Substitutions in a minibinder against a UspA domain-containing protein

Target, UspA domain-containing protein: MTAPVIVGVDGGESGADALVLARWTAQTLDAPLVVAVVHPAPSALGSGRVDAEWIADRHRAAEAVLDGARTVLAGATGEVTYRVVASTSAAHGLHDLAEELKAEVIVVGSGRAGPRHRLFAGSTAERLLAGSVCPVAVAPAAMETPPGAVGRIGVAYVDTPDGRAALDMAARLAARTGSPLRLYTVVAEADATLPFLVGQDAEHAFLETARETYELSLSRAAASVDVEADWEVRAGDVLESLADLDEVDVLFCGSRGYGPARRVLLGGVSARLVRRARRPVVVVPRSG

Starting binder: MRRRRRISRRDFRRAVEFFERLFEGGNELFRIVFGPDEDDDDFDDERRIQQRIYRAFVRKYRRR

The two are predicted to dock like this:
């Protein structure tokens, strides 16, 4: 029995998008699918009057969401279970469930405010990414078809423990789909501030050395996995370079390789990428 | 084809002085140059990567 894929649903379009991605992920990994809806626990609302009717109404709403998911998943192959989770928040509930079940990945959808066919992480995704115990996958809005049309899996690679973990998970997925990997590193363009401090020629030389260093790192990383893998170094802005990728089905990245958005190197932009990307993004925490 | 950009000795010395000060200045100077970070561990990773590049830069341009 493999670790399950957990999908968080809320009864809206976000949940439907998440179900498309989660079903594909579970089938690809040959993993059980757990469909979870989180509702507020009675104690989460303080000691004020919270009557039994209000609590029962929340539970009925949660069950109705699950009934909708059952309809969407009718005819699905593989093991599917359904859970109603009481918690202080959706993120906390999904996190606790993922720990309980030792989940492979938590899948969530994009918020209602985001544009079609792009990621727009809501508060649940953002909170999960801040404290993730397992990978978190975010589905773009209006995700009508599962991944697979391109036949390639992408990795935004940074040579860090979480970047290594992201590469390893992507390679497992790639092996199961028969898809090759492409590893990406983005090298920032020159900044007007840095040439002022060290001279334009020295800055250029440093950035050229950075590109060479990243090329070596990518080449080694691509050679380290058992699937067909190539790599590409891009120059420019990290978000612009990665958010509009349409040459991969899914983009993997490490959770900490997305620190502050910086001009110089591939930086952590996971919170911003999950609000802009055209393809599903899987954010992978460090291996423990 | 291996290419080596030429830089003047003055510019090389300025670059070395800048990066040595940057890496000795702790997280505050690093944050000013590379922006804020949510976690000190993220600064450590970025710093390590930048130091690797810096060492390669020095090796490449420090003359025999």
């Amino acid at each position: 029995m493999t670790a399950p894929v957990i999908v968080g649903v809320d009864g809206g379009e976000s949940g439907a998008d998440a179900l498309v991605l989660a079903r594909w992920t579970a089938q690809t990994l040959d993993a059980p699918l757990v469909v979870a809806v989180v509702h507020p626990a009675p104690s989460a609302l303080g000691s004020g009057r919270v009557d039994a009717e209000w609590i029962a109404d929340r539970h009925r709403a949660a069950e109705a969401v699950l009934d909708g998911a059952r309809t969407v998943l009718a005819g699905a192959t593989g093991e599917v279970t359904y859970r109603v989770v009481a918690s202080t928040s959706a993120a906390h509930g999904l996190h606790d469930l993922a720990e309980e079940l030792k989940a492979e990945v938590i899948v969530v959808g994009s918020g209602r405010a985001g544009p079609r066919h792009r990621l727009f992480a809501g508060s649940t995704a953002e909170r999960l990414l801040a404290g993730s115990v397992c990978p978190v996958a975010v589905a773009p809005a209006a995700m009508e078809t599962p991944p697979g049309a391109v036949g390639r899996i992408g990795v935004a690679y940074v040579d860090t423990p979480d970047g290594r973990a992201a590469l390893d998970m992507a390679a497992r997925l790639a092996a199961r789909t028969g898809s090759p990997l492409r590893l990406y590193t983005v090298v920032a363009e020159a900044d007007a501030t840095l040439p002022f401090l060290v001279g334009q020629d020295a800055e250029h030389a440093f950035l050229e050395t950075a590109r060479e260093t990243y090329e070596l790192s990518l080449s080694r990383a691509a050679a380290s996995v058992d699937v067909e893998a190539d790599w590409e170094v891009r120059a420019g802005d990290v978000l612009e370079s990665l958010a509009d990728l349409d040459e991969v089905d899914v983009l993997f990245c490490g959770s900490r390789g997305y620190g502050p958005a910086r001009r110089v190197l591939l930086g952590g932009v996971s919170a911003r990428l999950v609000r802009r990307a055209r393809r599903p993004v899987v954010v992978v925490p460090r291996s423990g | 084809m291996r290419r080596r950009r030429r830089i003047s000795r003055r510019d090389f010395r300025r670059a070395v002085e800048f990066f040595e000060r940057l890496f000795e200045g702790g997280n505050e100077l690093f944050r000013i140059v590379f922006g804020p970070d949510e976690d000190d561990d993220d600064f450590d990773d970025e710093r390590r990567i930048q130091q690797r590049i810096y060492r390669a830069f020095v090796r490449k341009y420090r003359r025999r």

All structures and effects on binding described here were computed predictions, not measurements.

Mutant 1. The binder substitutions were alanine 15 to tyrosine and proline 36 to arginine. Ala15, in helix 1, lay against target Val198; loop residue Pro36 had no lasting contact. The predicted verdict was reduced binding relative to the starting design. Tyr15 added contacts with target Ala202, Glu203 and Phe206, including a hydrogen bond to Glu203, while Arg36 stayed free. The ring may have been too bulky, or the loop may have needed proline's rigidity.

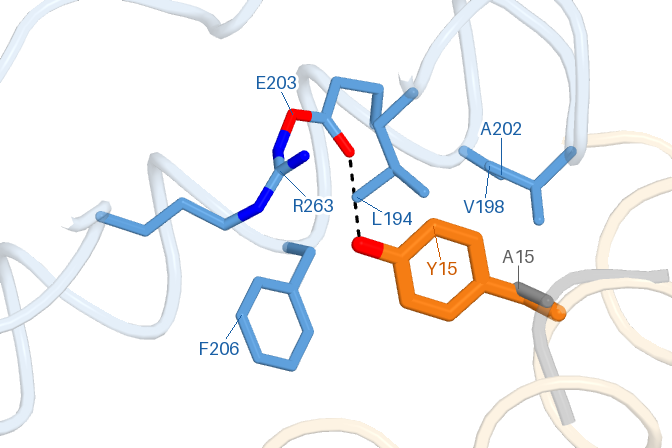
Binder alanine 15 to tyrosine near target Val198, Glu203 and Phe206, with the old side chain gray, the new one orange and target residues blue. Here and below, any dashes link polar atoms that lie close in one sampled model; only those that persist from model to model count as bonds in the text.

Mutant 2. Binder aspartate 11 was changed to serine and phenylalanine 43 to valine. Asp11, in helix 1, sat near the like-charged target Asp201; Phe43, in helix 3, had no stable partner. Following these substitutions, the binder was predicted to bind more strongly, and it became the current lead. Ser11 and the backbone of binder Ser8 both hydrogen-bonded to Asp201. As Val43 stayed free, exchanging repulsion for hydrogen bonds was the likelier cause.

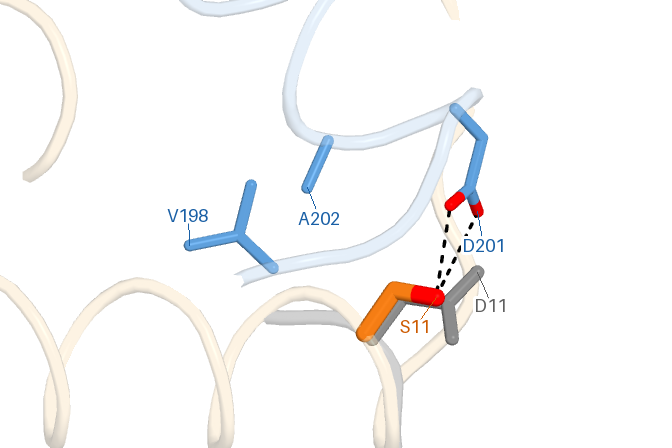
Binder aspartate 11 to serine, with target Val198, Asp201 and Ala202.

Mutant 3. The binder substitutions were arginine 2 to leucine, serine 8 to leucine, aspartate 42 to glutamate and arginine 48 to glutamate. Arg2 grazed target Glu208, and Ser8 bonded to target Asp201. In helix 3, Asp42 met target Arg256 and the Gly257 backbone, and Arg48 hydrogen-bonded to the target Asp159 backbone. In this variant, the modelled hold on the target was far weaker. The hydrogen bonds from all these positions disappeared, and binder Ile7 and Ser11 also left Asp201, suggesting that separate anchors had loosened together.

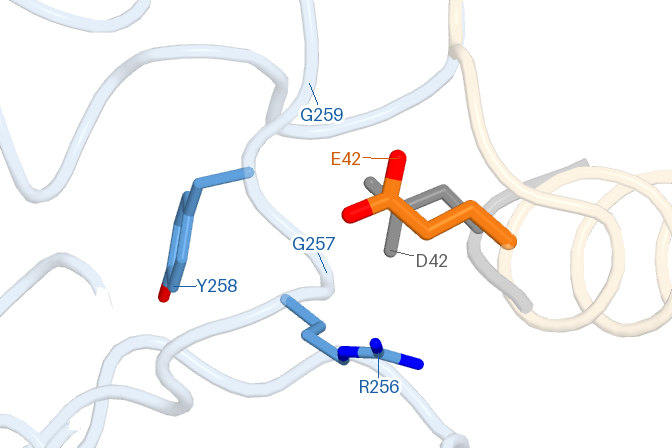
Binder aspartate 42 to glutamate, with target Arg256 and Gly257.

Mutant 4. Binder arginine 6 was changed to tyrosine, tyrosine 54 to arginine and lysine 60 to aspartate. Loop residue Arg6 was unengaged; in helix 3, Tyr54 brushed target Phe206 and Lys60 formed a salt bridge with target Glu212. Predicted binding was far worse than that of the current lead. The binder could not be placed reliably. An acid facing Glu212 and a charge beside the nonpolar Phe206 were both plausible causes.

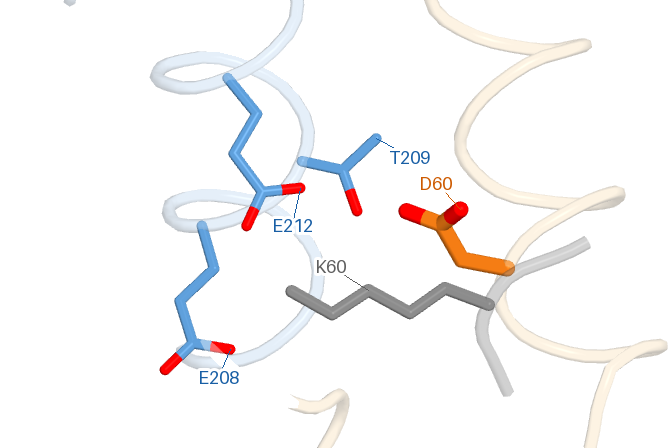
Binder lysine 60 to aspartate, with target Glu208, Thr209 and Glu212.

Mutant 5. The substitutions, all in binder loops, were arginine 2 to tyrosine, isoleucine 7 to arginine and aspartate 39 to glutamine. Ile7 rested on target Asp201, while Arg2 and Asp39 grazed target Glu208 and Arg256, respectively. So edited, the binder was expected to bind much less strongly. No dependable binding arrangement emerged, so contacts could not explain the loss.

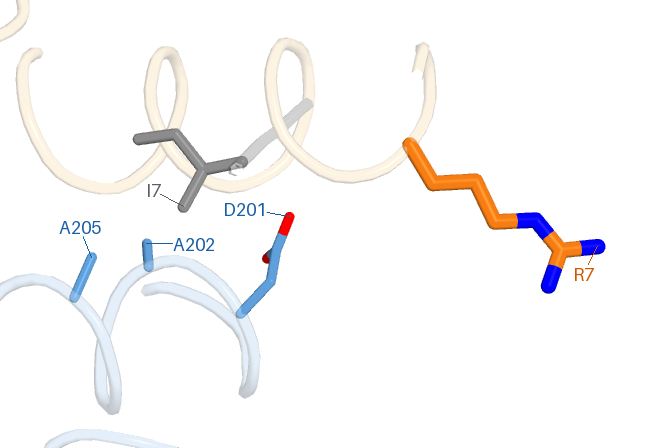
Binder isoleucine 7 to arginine, overlaid on the earlier design's pose, with target Asp201, Ala202 and Ala205.

Mutant 6. Binder arginine 5 was changed to asparagine, alanine 15 to isoleucine and isoleucine 53 to valine. Loop residue Arg5 lay on target His204 and Ala205, and Ala15 on target Val198. Ile53, in helix 3, nestled among target Phe206, Thr209, Ala210, Thr213 and Tyr214. The computed verdict was reduced binding. Asn5 hydrogen-bonded to target Glu208 instead, and Ile15 reached target Ala202 and Phe206, but Val53 lost Thr209. Binder Ser8 and Phe18 also released target Asp201 and Val198, respectively. Crowding at position 15 or underfilling at 53 may have been responsible.

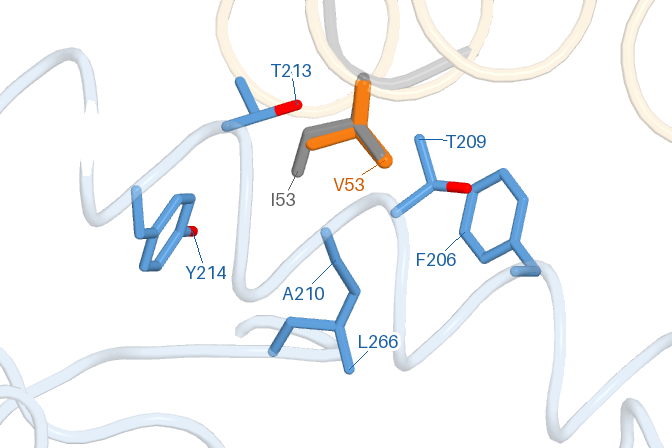
Binder isoleucine 53 to valine, with target Phe206, Thr209, Ala210, Thr213 and Tyr214.

Mutant 7. The binder substitutions were glutamate 38 to threonine, arginine 48 to alanine and tyrosine 61 to leucine. Loop residue Glu38 skimmed target Gly257, Arg48 bonded to the target Asp159 backbone, and Tyr61, late in helix 3, covered target Ala205. Following these changes, the binder was predicted to bind more weakly. It shifted position, Thr38 only grazed target Leu266, and Ala48 and Leu61 were disengaged. Both shorter side chains probably fell short of their former partners.

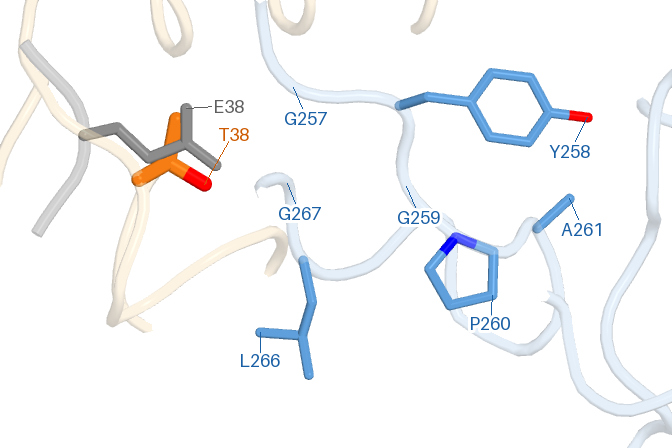
Binder glutamate 38 to threonine, with target Gly257 and Leu266.

Mutant 8. Binder aspartate 39 was changed to leucine, aspartate 45 to arginine and lysine 60 to serine. Asp39 brushed target Arg256, and Lys60 paired with target Glu212. Asp45, in helix 3, touched target Thr160 and paired with Arg286, close to the target's acidic Asp162. In this variant, the predicted hold was weaker. Leu39 remained marginal, Arg45 traded Arg286 for a salt bridge with Asp162, and Ser60 had no partner. The new pair apparently did not compensate for those broken.

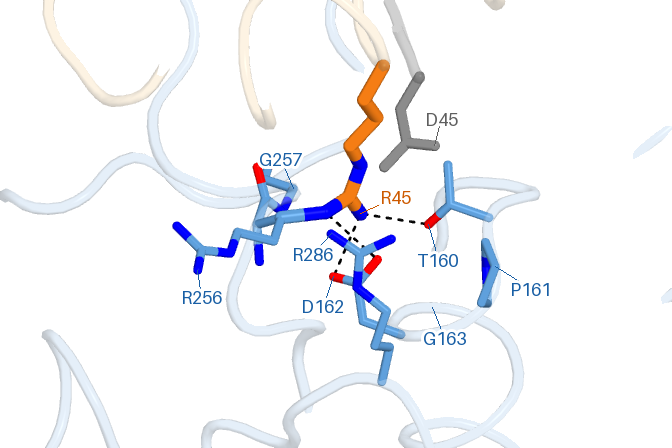
Binder aspartate 45 to arginine, with target Thr160, Asp162, Arg256 and Arg286.

Mutant 9. The binder substitutions were arginine 5 to leucine, isoleucine 7 to methionine, tyrosine 54 to proline and alanine 56 to leucine. Arg5 contacted target His204 and Ala205, and Ile7 target Asp201. Tyr54 lightly touched target Phe206, as Ala56 did target Thr209 and Thr213. Computed binding was far worse than that of the current lead, and the complex could not be modelled with confidence. Proline lacks the backbone hydrogen that helices rely on and may have distorted helix 3, although its effect was not isolated.

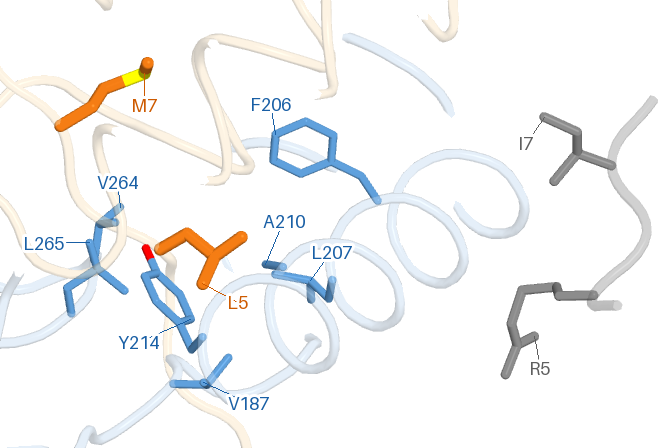
Binder arginine 5 to leucine and isoleucine 7 to methionine, overlaid on the earlier design's pose, with target Phe206, Tyr214 and Val264.

Mutant 10. Binder arginine 2 was changed to alanine, serine 11 to aspartate, aspartate 37 to asparagine and aspartate 45 to alanine. Arg2 grazed target Glu208, Ser11 bonded to target Asp201, loop residue Asp37 lay on target Pro260, and Asp45 paired with target Arg286. With these substitutions, the binder was expected to bind less strongly. It moved, Ala2 and Asn37 came free, and Ala45 merely brushed target Tyr258. Asp11 again faced Asp201 and binder Ser8 lost its bond there, consistent with the repulsion inferred from mutant 2.

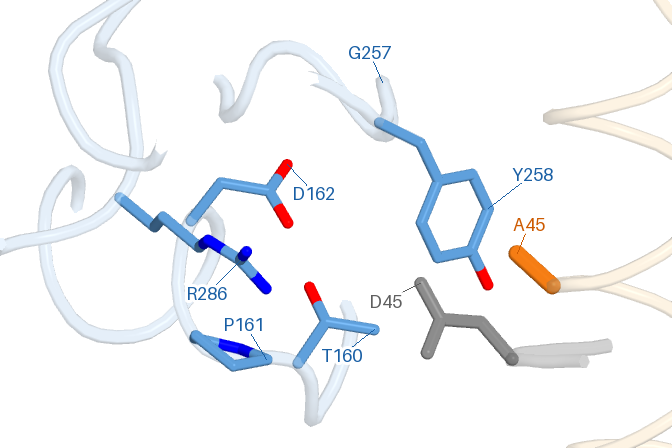
Binder aspartate 45 to alanine, with target Thr160, Tyr258 and Arg286.

Mutant 11. The binder substitutions were arginine 2 to serine, arginine 5 to leucine, glycine 26 to aspartate and aspartate 41 to glutamate. Arg2 skimmed target Glu208, Arg5 lay on target His204 and Ala205, loop residue Gly26 was free, and Asp41, in helix 3, paired with target Arg256. The predicted verdict was improved binding, making this the current lead. Ser2 hydrogen-bonded to target Glu212, Leu5 kept arginine's contacts, and Asp26 stayed free. Glu41 bridged both target Arg256 and Arg286, so its longer reach may have contributed.

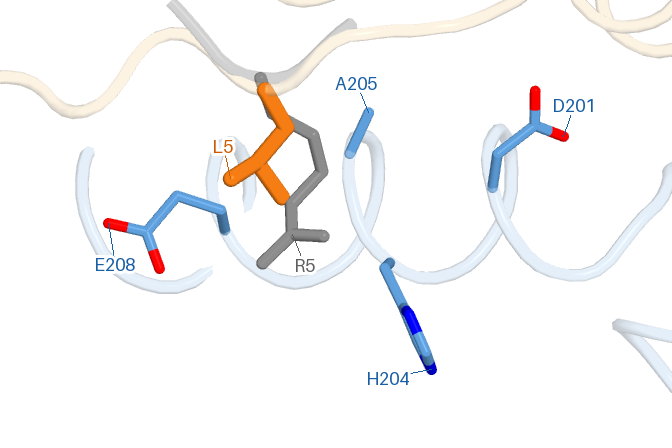
Binder arginine 5 to leucine, with target His204 and Ala205.

Mutant 12. Binder arginine 3 was changed to glutamate, aspartate 39 to glutamate, glutamate 41 to lysine and glutamate 46 to aspartate. Arg3 grazed target Glu212. The acids paired with target arginines: Asp39 with Arg256, Glu41 with Arg256 and Arg286, and Glu46 with Arg263. Following these substitutions, the binder was modelled as binding more weakly. Glu3 stayed peripheral and Asp46 bridged Arg256 and Arg263, but Glu39 lost its salt bridge and Lys41 disengaged. A positive charge probably suited this basic patch poorly.

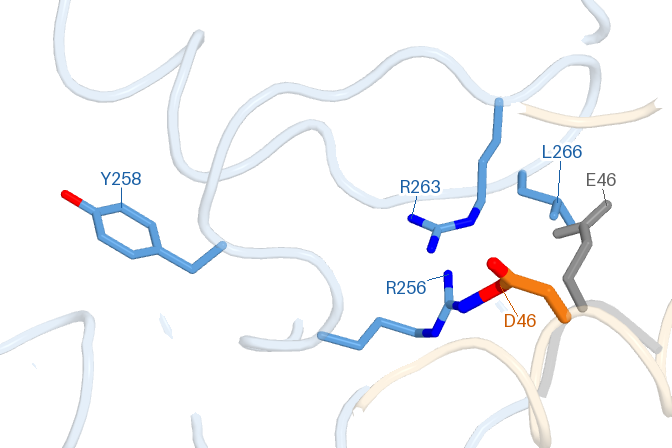
Binder glutamate 46 to aspartate, with target Arg256, Arg263 and Leu266.

Mutant 13. The binder loop substitutions were serine 2 to glutamine and proline 36 to alanine. Ser2 hydrogen-bonded to target Glu212, and Pro36 brushed target Arg263. In this variant, the predicted hold was essentially unchanged, and the current lead was kept. Gln2 lost the bond and Ala36 grazed target Ala261, suggesting that neither that bond nor the proline's rigidity was essential.

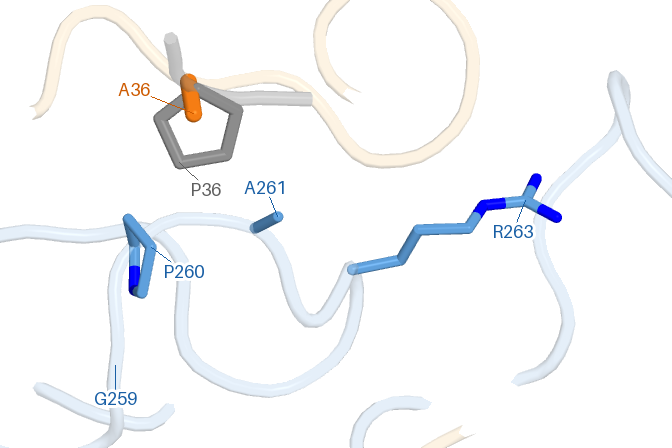
Binder proline 36 to alanine, with target Ala261 and Arg263.

Mutant 14. Binder arginine 14 was changed to valine, alanine 15 to leucine, valine 33 to aspartate and glutamate 41 to aspartate. Arg14 skimmed the target loop from Phe196 to Val198, Ala15 met Val198, Val33 in helix 2 was free, and Glu41 bridged target Arg256 and Arg286. Predicted binding was worse than that of the current lead. Val14 and Leu15 gained nonpolar contacts, but the binder shifted and Asp41 lost both salt bridges. Bulk at position 15 may have displaced the binder, or the shorter acid may have lacked reach.

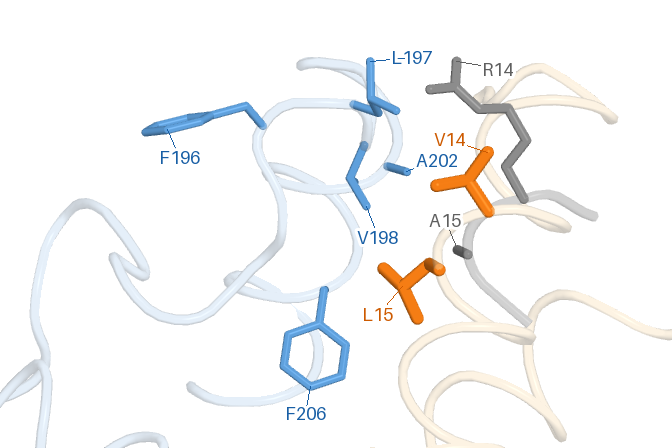
Binder alanine 15 to leucine and arginine 14 to valine, with target Leu197, Val198, Ala202 and Phe206.

Mutant 15. The binder substitutions were phenylalanine 18 to arginine and alanine 56 to arginine. Phe18, in helix 1, lay against target Leu194, Leu197 and Val198; Ala56 grazed target Thr209 and Thr213. Altered in this way, the binder was expected to bind less strongly. Arg18 hydrogen-bonded to the Leu197 backbone but lost Leu194, and Arg56 bonded to Thr213. These bonds probably did not repay the cost of putting a charge against a hydrophobic loop.

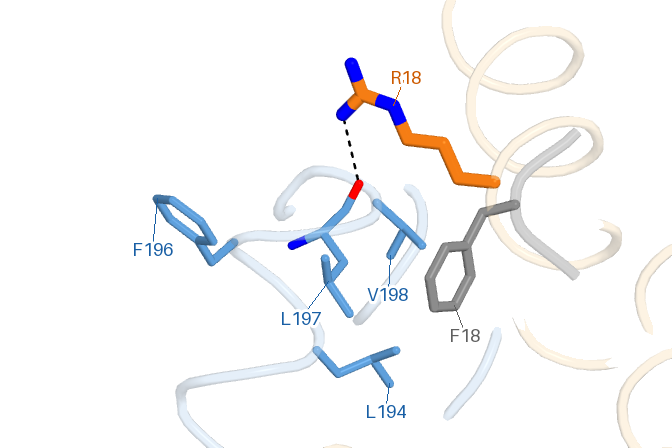
Binder phenylalanine 18 to arginine, with target Leu194, Leu197 and Val198.

Mutant 16. In the binder's loops, arginine 3 was changed to lysine, glycine 35 to isoleucine and glutamate 38 to alanine. Arg3 and Gly35 lightly touched target Glu212 and Arg263, respectively, and Glu38 was free. The computed verdict was improved binding, and this mutant became the current lead. The Lys3 backbone replaced binder Ser2 in bonding to Glu212, and binder Val33 settled against target Phe196. Ile35 and Ala38 had no lasting contacts, so any contribution was presumably indirect, perhaps through loop shape.

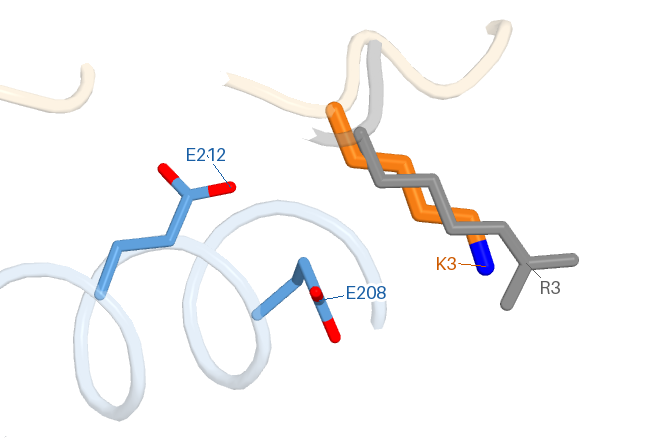
Binder arginine 3 to lysine, with target Glu208 and Glu212.

Mutant 17. The binder loop substitutions were leucine 5 to tyrosine and isoleucine 7 to valine. Leu5 rested on target His204, and Ile7 on target Asp201. Following these changes, the binder was predicted to bind about as strongly as before, and the current lead was kept. Tyr5 additionally reached target Ala205 and Glu208, and Val7 target Ala202. The contacts did not explain the lack of gain.

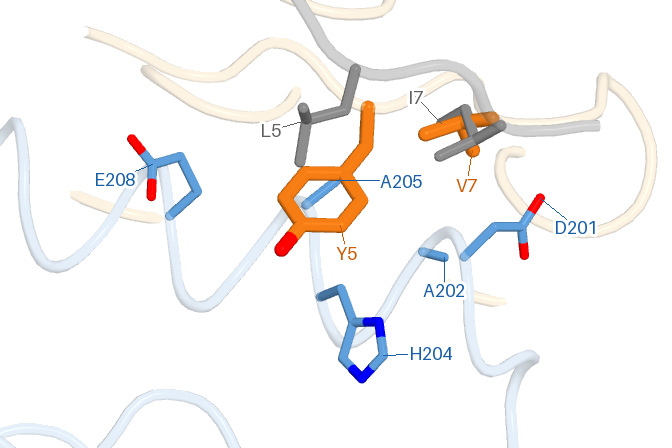
Binder leucine 5 to tyrosine and isoleucine 7 to valine, with target Asp201, His204 and Glu208.

The best design overall was mutant 16, which combined the substitutions of mutants 2, 11 and 16. It had a confidently modelled interface and far better predicted binding than the starting design.

Final binder: MSKRLRISRRSFRRAVEFFERLFEGDNELFRIVFIPDADDEDVDDERRIQQRIYRAFVRKYRRR

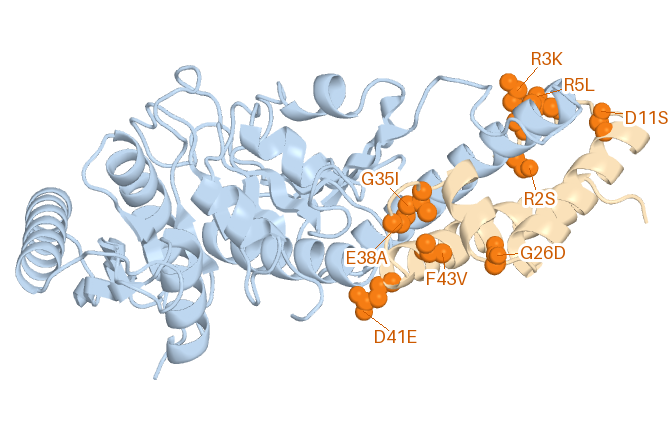
The final complex, with the target pale blue, the binder pale orange and side chains that differ from the start as orange spheres.

The predictions favored a nonpolar center, with binder Ile53, Phe57 and Tyr61 along the target helix from Ala205 to Tyr214, and binder Phe18, Phe19, Ile32 and Val33 around target Phe196 and Leu197. Near target Asp201, they favored a small, neutral hydrogen-bond donor at binder position 11, supported by Ile7 and the Ser8 backbone. Elsewhere they favored complementary charge: binder Asp39, Asp42 and Asp45 facing target Arg256 and Arg286, and binder Arg52 and Lys60 facing target Asp159 and Glu212. Binder Glu41 accompanied a gain, although its salt bridges did not persist in the final model. Binder positions 2, 5 and 36 tolerated some variety.

The predictions disfavored an acid at binder position 11, residues bulkier than alanine at 15, a charge at 18, positive charge at 41 or 45, arginine or proline at 54, and loss of Arg48 or Lys60. Every mutant combined substitutions, so these preferences remained inferences, and added contacts alone did not ensure better predicted binding.